Designing an antibody Fv against a bacterial GTP-binding protein

Target, whose residues carry no prefix: MTLEKHDLVHEFPEYRERIHTLKTQDAHFARLFAEYHELDHEIRRVEQELETPSDAVVEQLKQRRVRLKDELYRLLQAA

Starting Fv, with heavy (H:) and light (L:) chains each numbered sequentially: VH: EVQLVESGGGLVQPGGSLRLSCAASGFTFDDGYIHWVRQAPGKGLEWVAYISLLTLLPYYADSVKGRFTISADTSKNTAYLQMNSLRAEDTAVYYCARAELFFDPDDEYYFAMDYWGQGTLVTVSS VL: DIQMTQSPSSLSASVGDRVTITCRASQSIGNDLAWYQQKPGKAPKLLIYSASSLHSGVPSRFSGSRSGTDFTLTISSLQPEDFATYYCQQYKSFPYTFGQGTKVEIK

Folding the sequences together gives this model.
């Protein structure tokens, strides 16, 4: 299990400047950006604990993170 | 203005229970974190628990796990700490604090406790 | 658990002095380190997050730095309102832990 953060900038380094611009100037992007990183933080913490939520709950959180990452990517490509 | 107000502290005998409240205003109670941090008289800070307001998943320090329960009621903008089986070493001022998302200049994200309540005193004494 | 060791436990200083407080983590925490200020009878107040990032409204005389697992809080020119106890805190992994505190007193 990796404990590394999946910061959007490190996932898409080629979009670093565009990420910075959109997170400060586009409310929709900013909301999804914040939600993605908060969810990433929660997933990392859940995976560190021996007494975690059910596997179904963890899998649901991970699927949500993927959907957010995909939507953020689409917004980055369109900008 | 972000405000957090704790209540529910008091004097209780060992083995007793108390429920602390952390009433929030000035922000949306639907993301970020609410922490409980305690400070025994004349001592330093000790982290107790947090709850994610996004997922409602709680986490506890080993010293309180099984005895304390953190929860949140988003409709009332209030978090709670239910404290059961209290011990003398639980005597402390209990603070609630909000942690929100921060980014550093390298765009790495962090959560830090940027707003704190005034604290409420819990004394566990026979 | 990650242990956070602060030094010194206390210090006395005069207004205008440069003050340095250190905090050492027992293992790597990257930049997941915050500094808090606490005045008597008051709640802690966030000064620095991410090891070196100054929280909004905090005077520029405060700065933070990191070298490996060693972290430093510096007050470049101590002011009367800076007499307080300072805590570091790691938030890399559970349980989140605080240093024991450093009390800065007027000489």
């Amino acid at each position: 299990m990796t404990l590394e953060k999946h910061d959007l900038v490190h996932e898409f380094p080629e979009y670093r400047e565009r990420i910075h611009t959109l997170k400060t100037q586009d409310a929709h992007f900013a909301r999804l950006f914040a939600e993605y990183h908060e969810l990433d933080h929660e997933i990392r913490r859940v995976e560190q604990e021996l007494e975690t939520p059910s596997d179904a709950v963890v899998e649901q959180l991970k699927q949500r993170r993927v959907r957010l990452k995909d939507e953020l990517y689409r917004l980055l490509q369109a900008a | 203005e972000v405000q957090l107000v704790e209540s529910g502290g008091g004097l209780v005998q060992p083995g007793g229970s108390l429920r602390l409240s952390c009433a929030a205003s000035g922000f949306t109670f639907d993301d970020g974190y609410i922490h409980w941090v305690r400070q025994a008289p004349g001592k330093g800070l000790e982290w107790v628990a947090y709850i994610s307001l996004l997922t409602l998943l709680p986490y506890y320090a080993d010293s309180v796990k099984g005895r304390f329960t953190i929860s949140a009621d988003t409709s009332k903008n209030t978090a709670y700490l239910q404290m059961n089986s209290l011990r003398a070493e639980d005597t402390a001022v209990y603070y609630c604090a909000r942690a929100e998302l921060f980014f550093d200049p390298d765009d790495e994200y962090y959560f830090a406790m940027d707003y704190w309540g005034q604290g409420t005193l819990v004394t566990v004494s026979s | 658990d990650i242990q956070m060791t602060q030094s010194p436990s206390s210090l006395s200083a005069s207004v205008g002095d440069r003050v340095t407080i250190t905090c050492r983590a027992s293992q790597s925490i990257g930049n997941d380190l915050a500094w808090y200020q606490q005045k008597p009878g008051k709640a802690p107040k966030l000064l620095i997050y991410s090891a070196s990032s100054l929280h909004s409204g905090v005077p520029s005389r405060f700065s933070g730095s990191r070298s490996g697992t060693d972290f430093t809080l510096t007050i470049s020119s101590l002011q009367p309102e800076d007499f307080a106890t300072y805590y570091c805190q790691q938030y890399k992994s559970f349980p989140y832990t605080f240093g024991q505190g450093t009390k800065v007193e007027i000489k």

All structures and binding outcomes here are computed rather than measured.

1. H:Y33W changes a CDR-H1 tyrosine that packs against and hydrogen-bonds to H41 and E42. The predicted effect on binding is favorable, and this variant becomes the reference, the best design so far, on which mutations build. Tryptophan keeps the E42 bond and extends the packing to E38, so its larger ring probably covers this helix better.

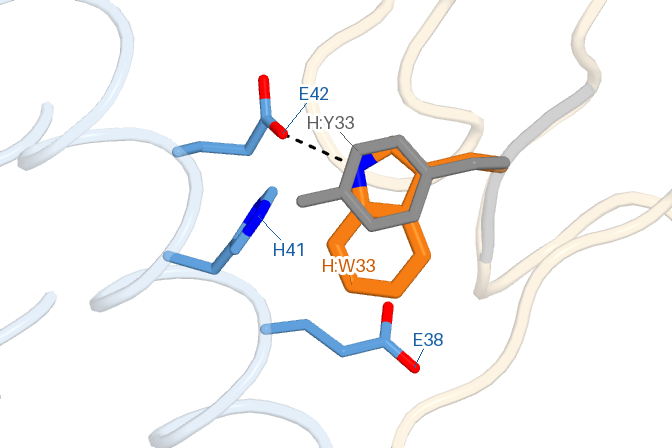
H:Y33W beside E38, H41 and E42, with the old side chain gray, the new one orange and target residues blue. In every panel, a dashed line is a polar contact in that particular model; some don't hold up in repeat predictions, and the text doesn't count them.

2. H:D107Y replaces a CDR-H3 aspartate that bonds to H20 and pairs with K23, while L:Y91D changes a CDR-L3 residue without steady contact. Together they strengthen the predicted association, giving a new reference. H:Y107 keeps the H20 bond and packs against V9, H20 and K23. L:D91 forms no steady contact, but neither mutation can be credited separately.

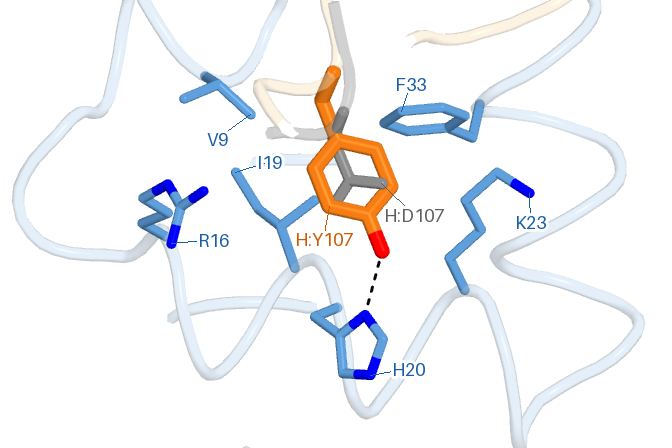
H:D107Y with V9, R16, I19, H20, K23 and F33.

3. H:Y107D removes that ring from V9, H20 and K23, and L:K92D reverses a charge near R44. Predicted affinity is neither gained nor lost, so the reference stays. H:D107 recovers the K23 salt bridge, and the L:D92 backbone bonds to Q48. Ion pairing may substitute for ring packing at H:107.

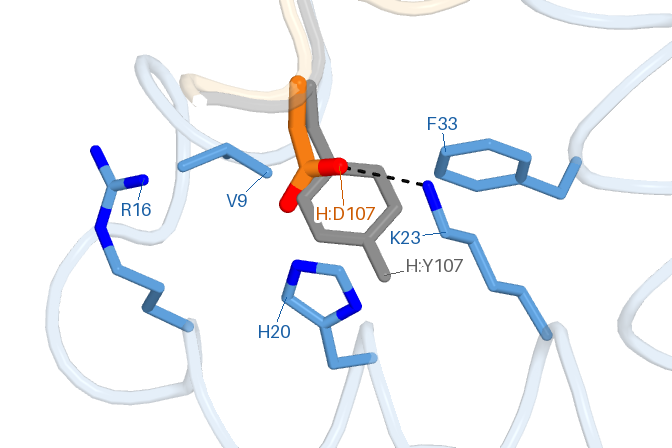
H:Y107D with V9, R16, H20, K23 and F33.

4. H:T55D alters a CDR-H2 threonine resting on E42 and L61, and H:F103Y alters a CDR-H3 ring against K23, F33 and H37. Against the reference, the pair is predicted to be far weaker and is dropped. The complex cannot be modelled reliably. A carboxylate beside E42 could be repelled, or the added hydroxyl could fit poorly.

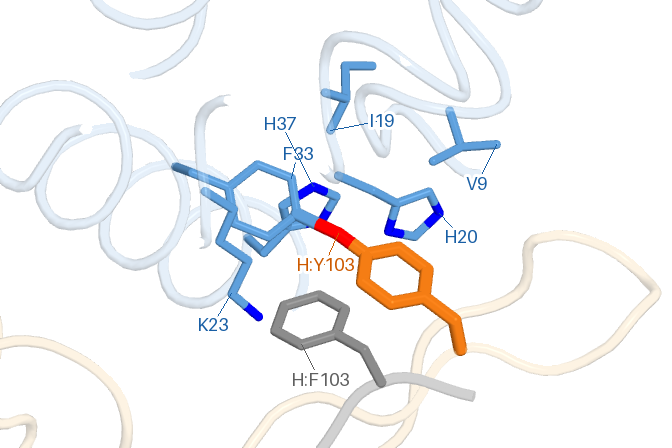
H:F103Y with V9, I19, H20, K23, F33 and H37.

5. H:L53R puts a positive charge at a CDR-H2 position with no steady contact. The computed call is unfavorable, and the reference stands. Arginine pairs with E38, and H:S52 and H:T55 bond to E42, but the H:G32 backbone bond to E38 and H:W33 packing on H41 disappear. In this background, the rearrangement apparently costs more than it returns.

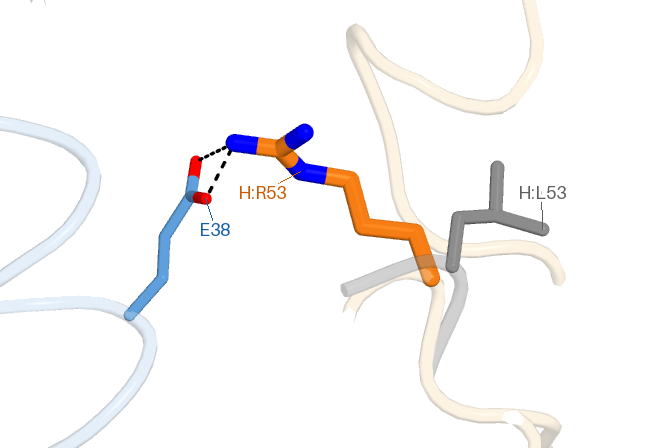
H:L53R beside E38.

6. H:Y107D again removes the ring at V9, H20 and K23, now with L:Y96F in CDR-L3, where tyrosine only grazes H41 and R45. The pair weakens the predicted association and is discarded. L:F96 packs against R45, while H:Y59 loses its hold there. H:D107 touches only V9, so missing bonds to H20 and K23 may contribute.

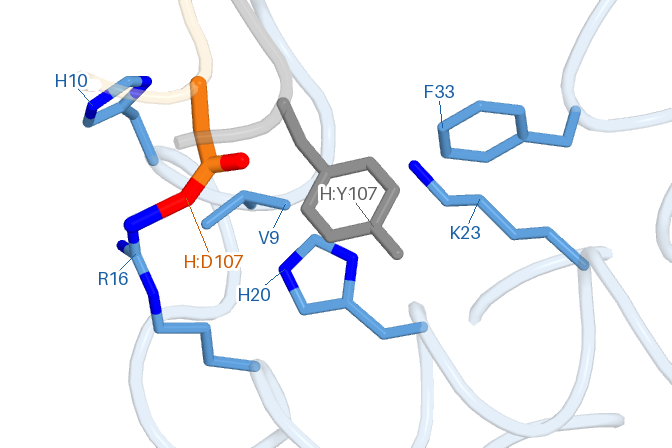
H:Y107D with V9, H10, R16, H20, K23 and F33.

7. H:Y59S shortens a CDR-H2 tyrosine contacting E42, R45 and V46, and H:Y107R replaces the ring at V9, H20 and K23. Predicted affinity stays about level, and the reference is unchanged. H:S59 touches R45 and bonds to E49, while H:R107 only brushes D7 and H10. The contacts do not readily explain why losing both rings is tolerated.

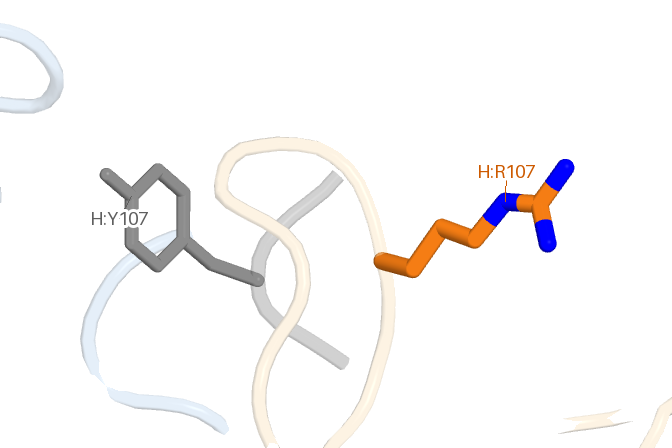
H:Y107R, with the old binder overlaid on the new pose and no target residue near enough to draw.

8. H:T55S removes a methyl group from the threonine against E42 and L61. The prediction is weaker than the reference, which is retained. Serine bonds to E42 but loses the packing, and H:W33 and H:Y50 also lose contacts with E42. The methyl probably helps seat the loop against the target.

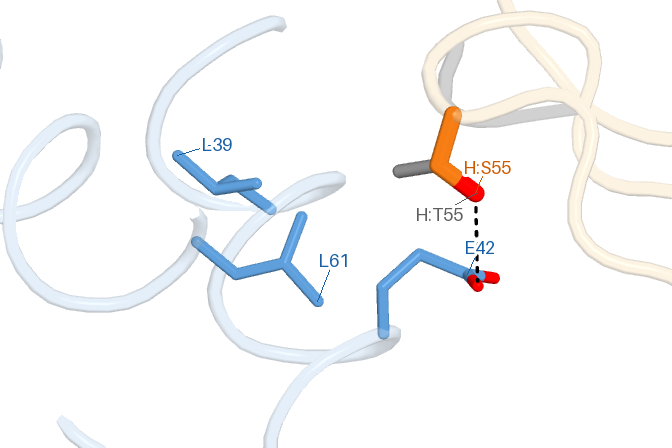
H:T55S with L39, E42 and L61.

9. H:S52A removes a CDR-H2 hydroxyl beside E42, and H:L101Y enlarges a CDR-H3 leucine against H37 and E38. The predicted effect is unfavorable, so neither is kept. Alanine still touches E42, while H:Y101 lies against F33 and H37. H:F103 loses its H37 contact, suggesting that the two rings compete for space.

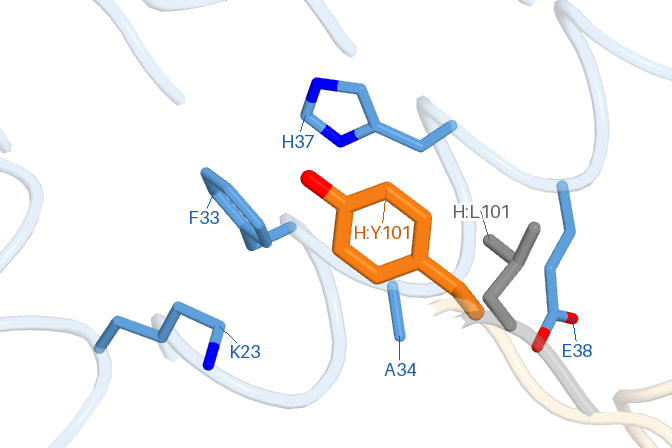
H:L101Y with K23, F33, A34, H37 and E38.

10. H:L53R, at a position lacking steady contact, is combined with H:Y107D, which removes the ring from V9, H20 and K23. The pair strengthens the predicted association and becomes the reference. H:R53 pairs with E38, while H:D107 bonds to H20 and pairs with K23. Only H:Y107D separates this from variant 5, so aspartate is preferred alongside H:R53. Perhaps the two salt bridges suit the same pose.

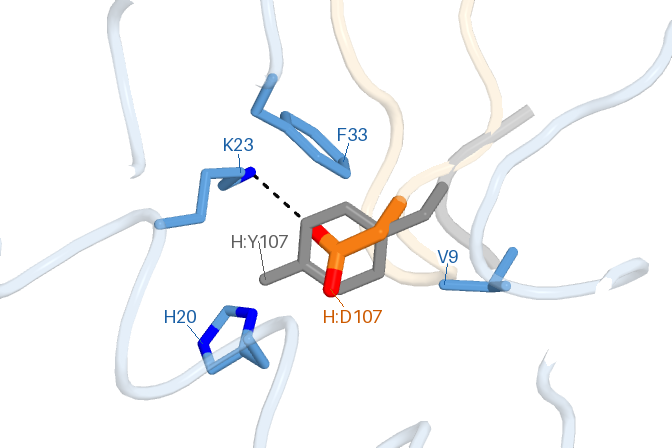
H:Y107D with V9, H20, K23 and F33.

11. H:T55S changes a threonine that now bonds to E42 besides packing against E42 and L61. H:D106V changes a CDR-H3 residue whose backbone bonds to R16. Predicted affinity falls, and both are dropped. The hydrogen bonds survive, but the H:55 packing disappears. This agrees with variant 8, though valine may also contribute.

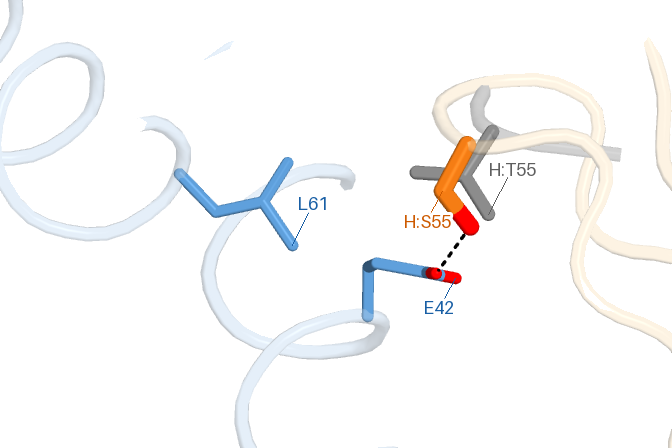
H:T55S with E42 and L61.

12. H:Y109R replaces a CDR-H3 tyrosine that packs among K5, D7, H37, D40 and H41 and whose hydrogen-bond partners include D40 and R44. L:Y96F removes the hydroxyl from a ring now bonded to R45. The prediction is far weaker, and the reference stays. No reliable complex emerges. Arginine near K5 and R44 is plausibly a poor substitute for the ring, but its effect is not isolated.

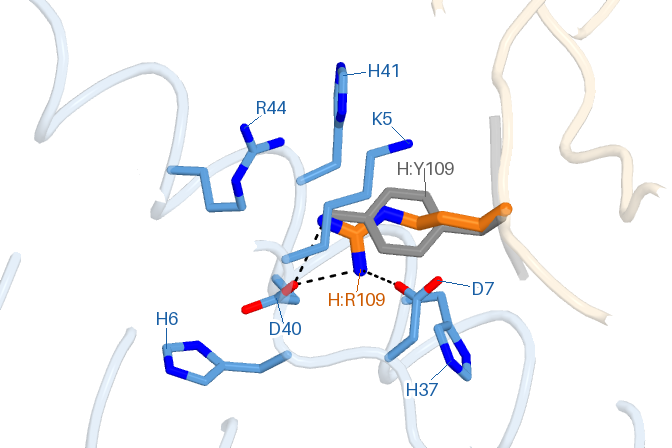
H:Y109R with K5, H6, D7, H37, D40, H41 and R44.

13. L:K92R changes a lysine that pairs with E4 and bonds through its backbone to R44 and Q48. L:Y96L removes the ring bonded to R45. The computed call is neutral, and neither is adopted. L:R92 keeps the backbone bonds but loses E4, and L:L96 scarcely reaches R45. Neither original side chain seems indispensable.

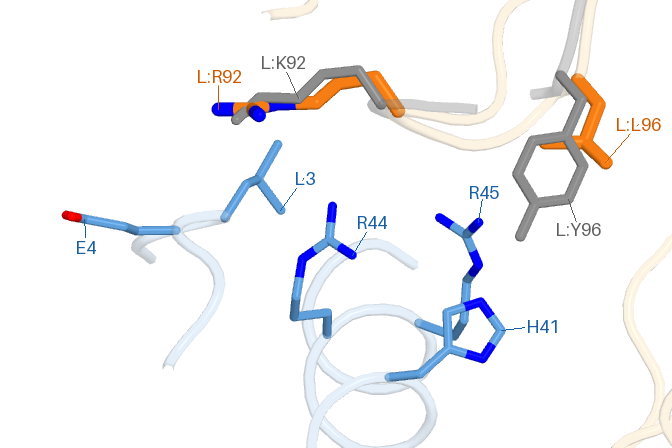
L:K92R and L:Y96L with L3, E4, H41, R44 and R45.

14. L:F94L changes a CDR-L3 residue that packs against E49 and bonds through its backbone to Q48. L:P95S replaces its neighbor, which lacks steady contact. Together they strengthen the predicted association and are carried forward. Leucine preserves both contacts, and serine adds none. L:K92 loses E4 but gains a backbone bond to R45, so the loop may settle better without the ring, the proline or both.

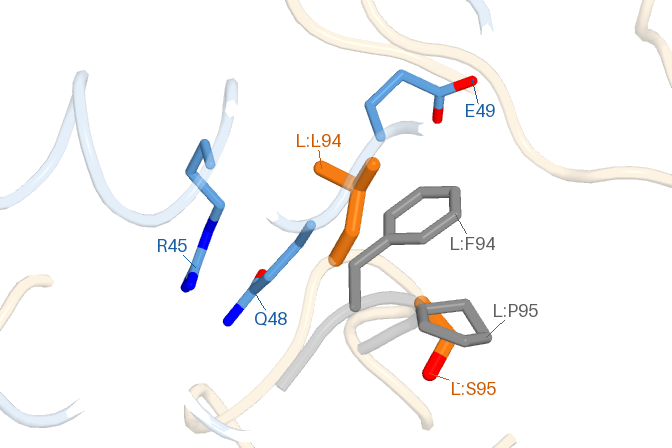
L:F94L and L:P95S with R45, Q48 and E49.

15. H:S52Y enlarges a serine now bonded to E42, and H:L57M changes a CDR-H2 leucine grazing E42 and V46. Predicted affinity drops sharply, and the pair is discarded. Tyrosine packs against E38, L39 and E42, and methionine reaches P53. However, H:R53 loses its E38 salt bridge and H:T55 its E42 bond, suggesting that added bulk displaces the loop.

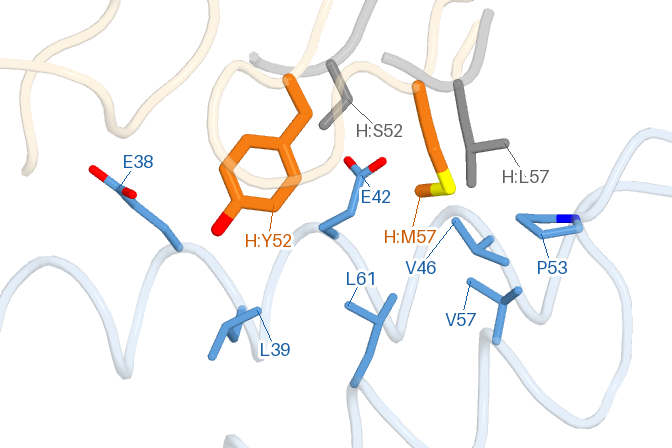
H:S52Y and H:L57M with E38, L39, E42, V46, P53, V57 and L61.

16. H:S52T adds a methyl to the serine bonded to E42, and L:D32N neutralizes a CDR-L1 aspartate paired with K5. The prediction is far weaker than the reference, which stands. Threonine still bonds to E42, while asparagine holds K5 by a hydrogen bond instead of a salt bridge. H:K65 also loses its pairing with E49. Lost charge pairing, crowding at H:52 or both could be responsible.

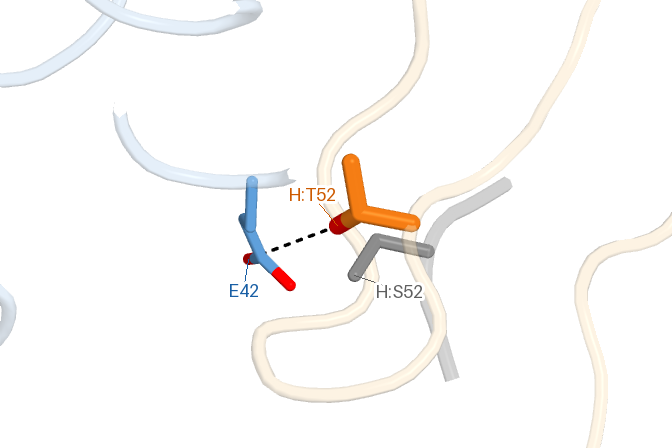
H:S52T beside E42.

The best design overall is variant 14, which carries H:Y33W, H:L53R, L:Y91D, L:F94L and L:P95S, with H:D107 restored. Its interface is modelled confidently, and it is predicted to bind far better than the start.

Final Fv: VH: EVQLVESGGGLVQPGGSLRLSCAASGFTFDDGWIHWVRQAPGKGLEWVAYISRLTLLPYYADSVKGRFTISADTSKNTAYLQMNSLRAEDTAVYYCARAELFFDPDDEYYFAMDYWGQGTLVTVSS VL: DIQMTQSPSSLSASVGDRVTITCRASQSIGNDLAWYQQKPGKAPKLLIYSASSLHSGVPSRFSGSRSGTDFTLTISSLQPEDFATYYCQQDKSLSYTFGQGTKVEIK

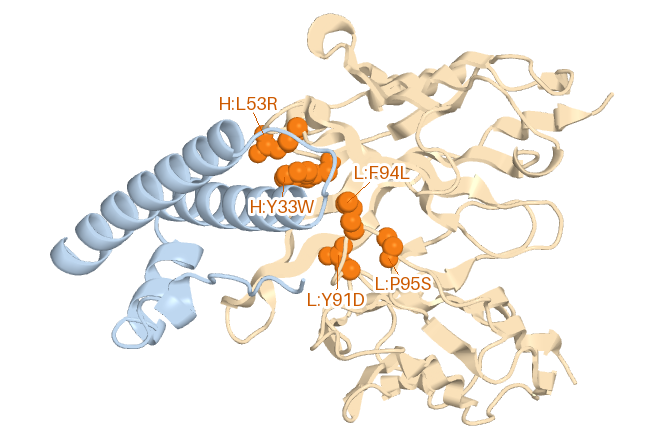
The final complex, with the target pale blue, the binder pale orange and side chains that differ from the start as orange spheres.

The predictions favor a binder that covers the helix from F33 to Q48 with rings and nonpolar side chains. Tryptophan at H:33 is the one gain from a lone mutation. H:F103 lies against F33 and H37, H:F111 against E38 and H41, and H:Y109 joins K5 and D7 to H37, D40, H41 and R44. Near E42, the preference is for small hydroxyl side chains, serine at H:52 and threonine at H:55.

Complementary charges surround this core in the final model: H:R53 with E38, H:D107 with K23, L:D32 with K5, L:D91 with R45 and H:K65 with E49. H:R53 is favored with aspartate at H:107, but not with tyrosine. CDR-L3 holds R44, R45 and Q48 largely through its backbone, and does better with L:L94 and L:S95 together.

The predictions argue against trimming H:T55 to serine. On the less certain evidence of paired mutations, they also discourage acid at H:55, replacing H:S52, enlarging H:L101 or H:F103, arginine at H:109, phenylalanine at L:96 and neutralizing L:D32.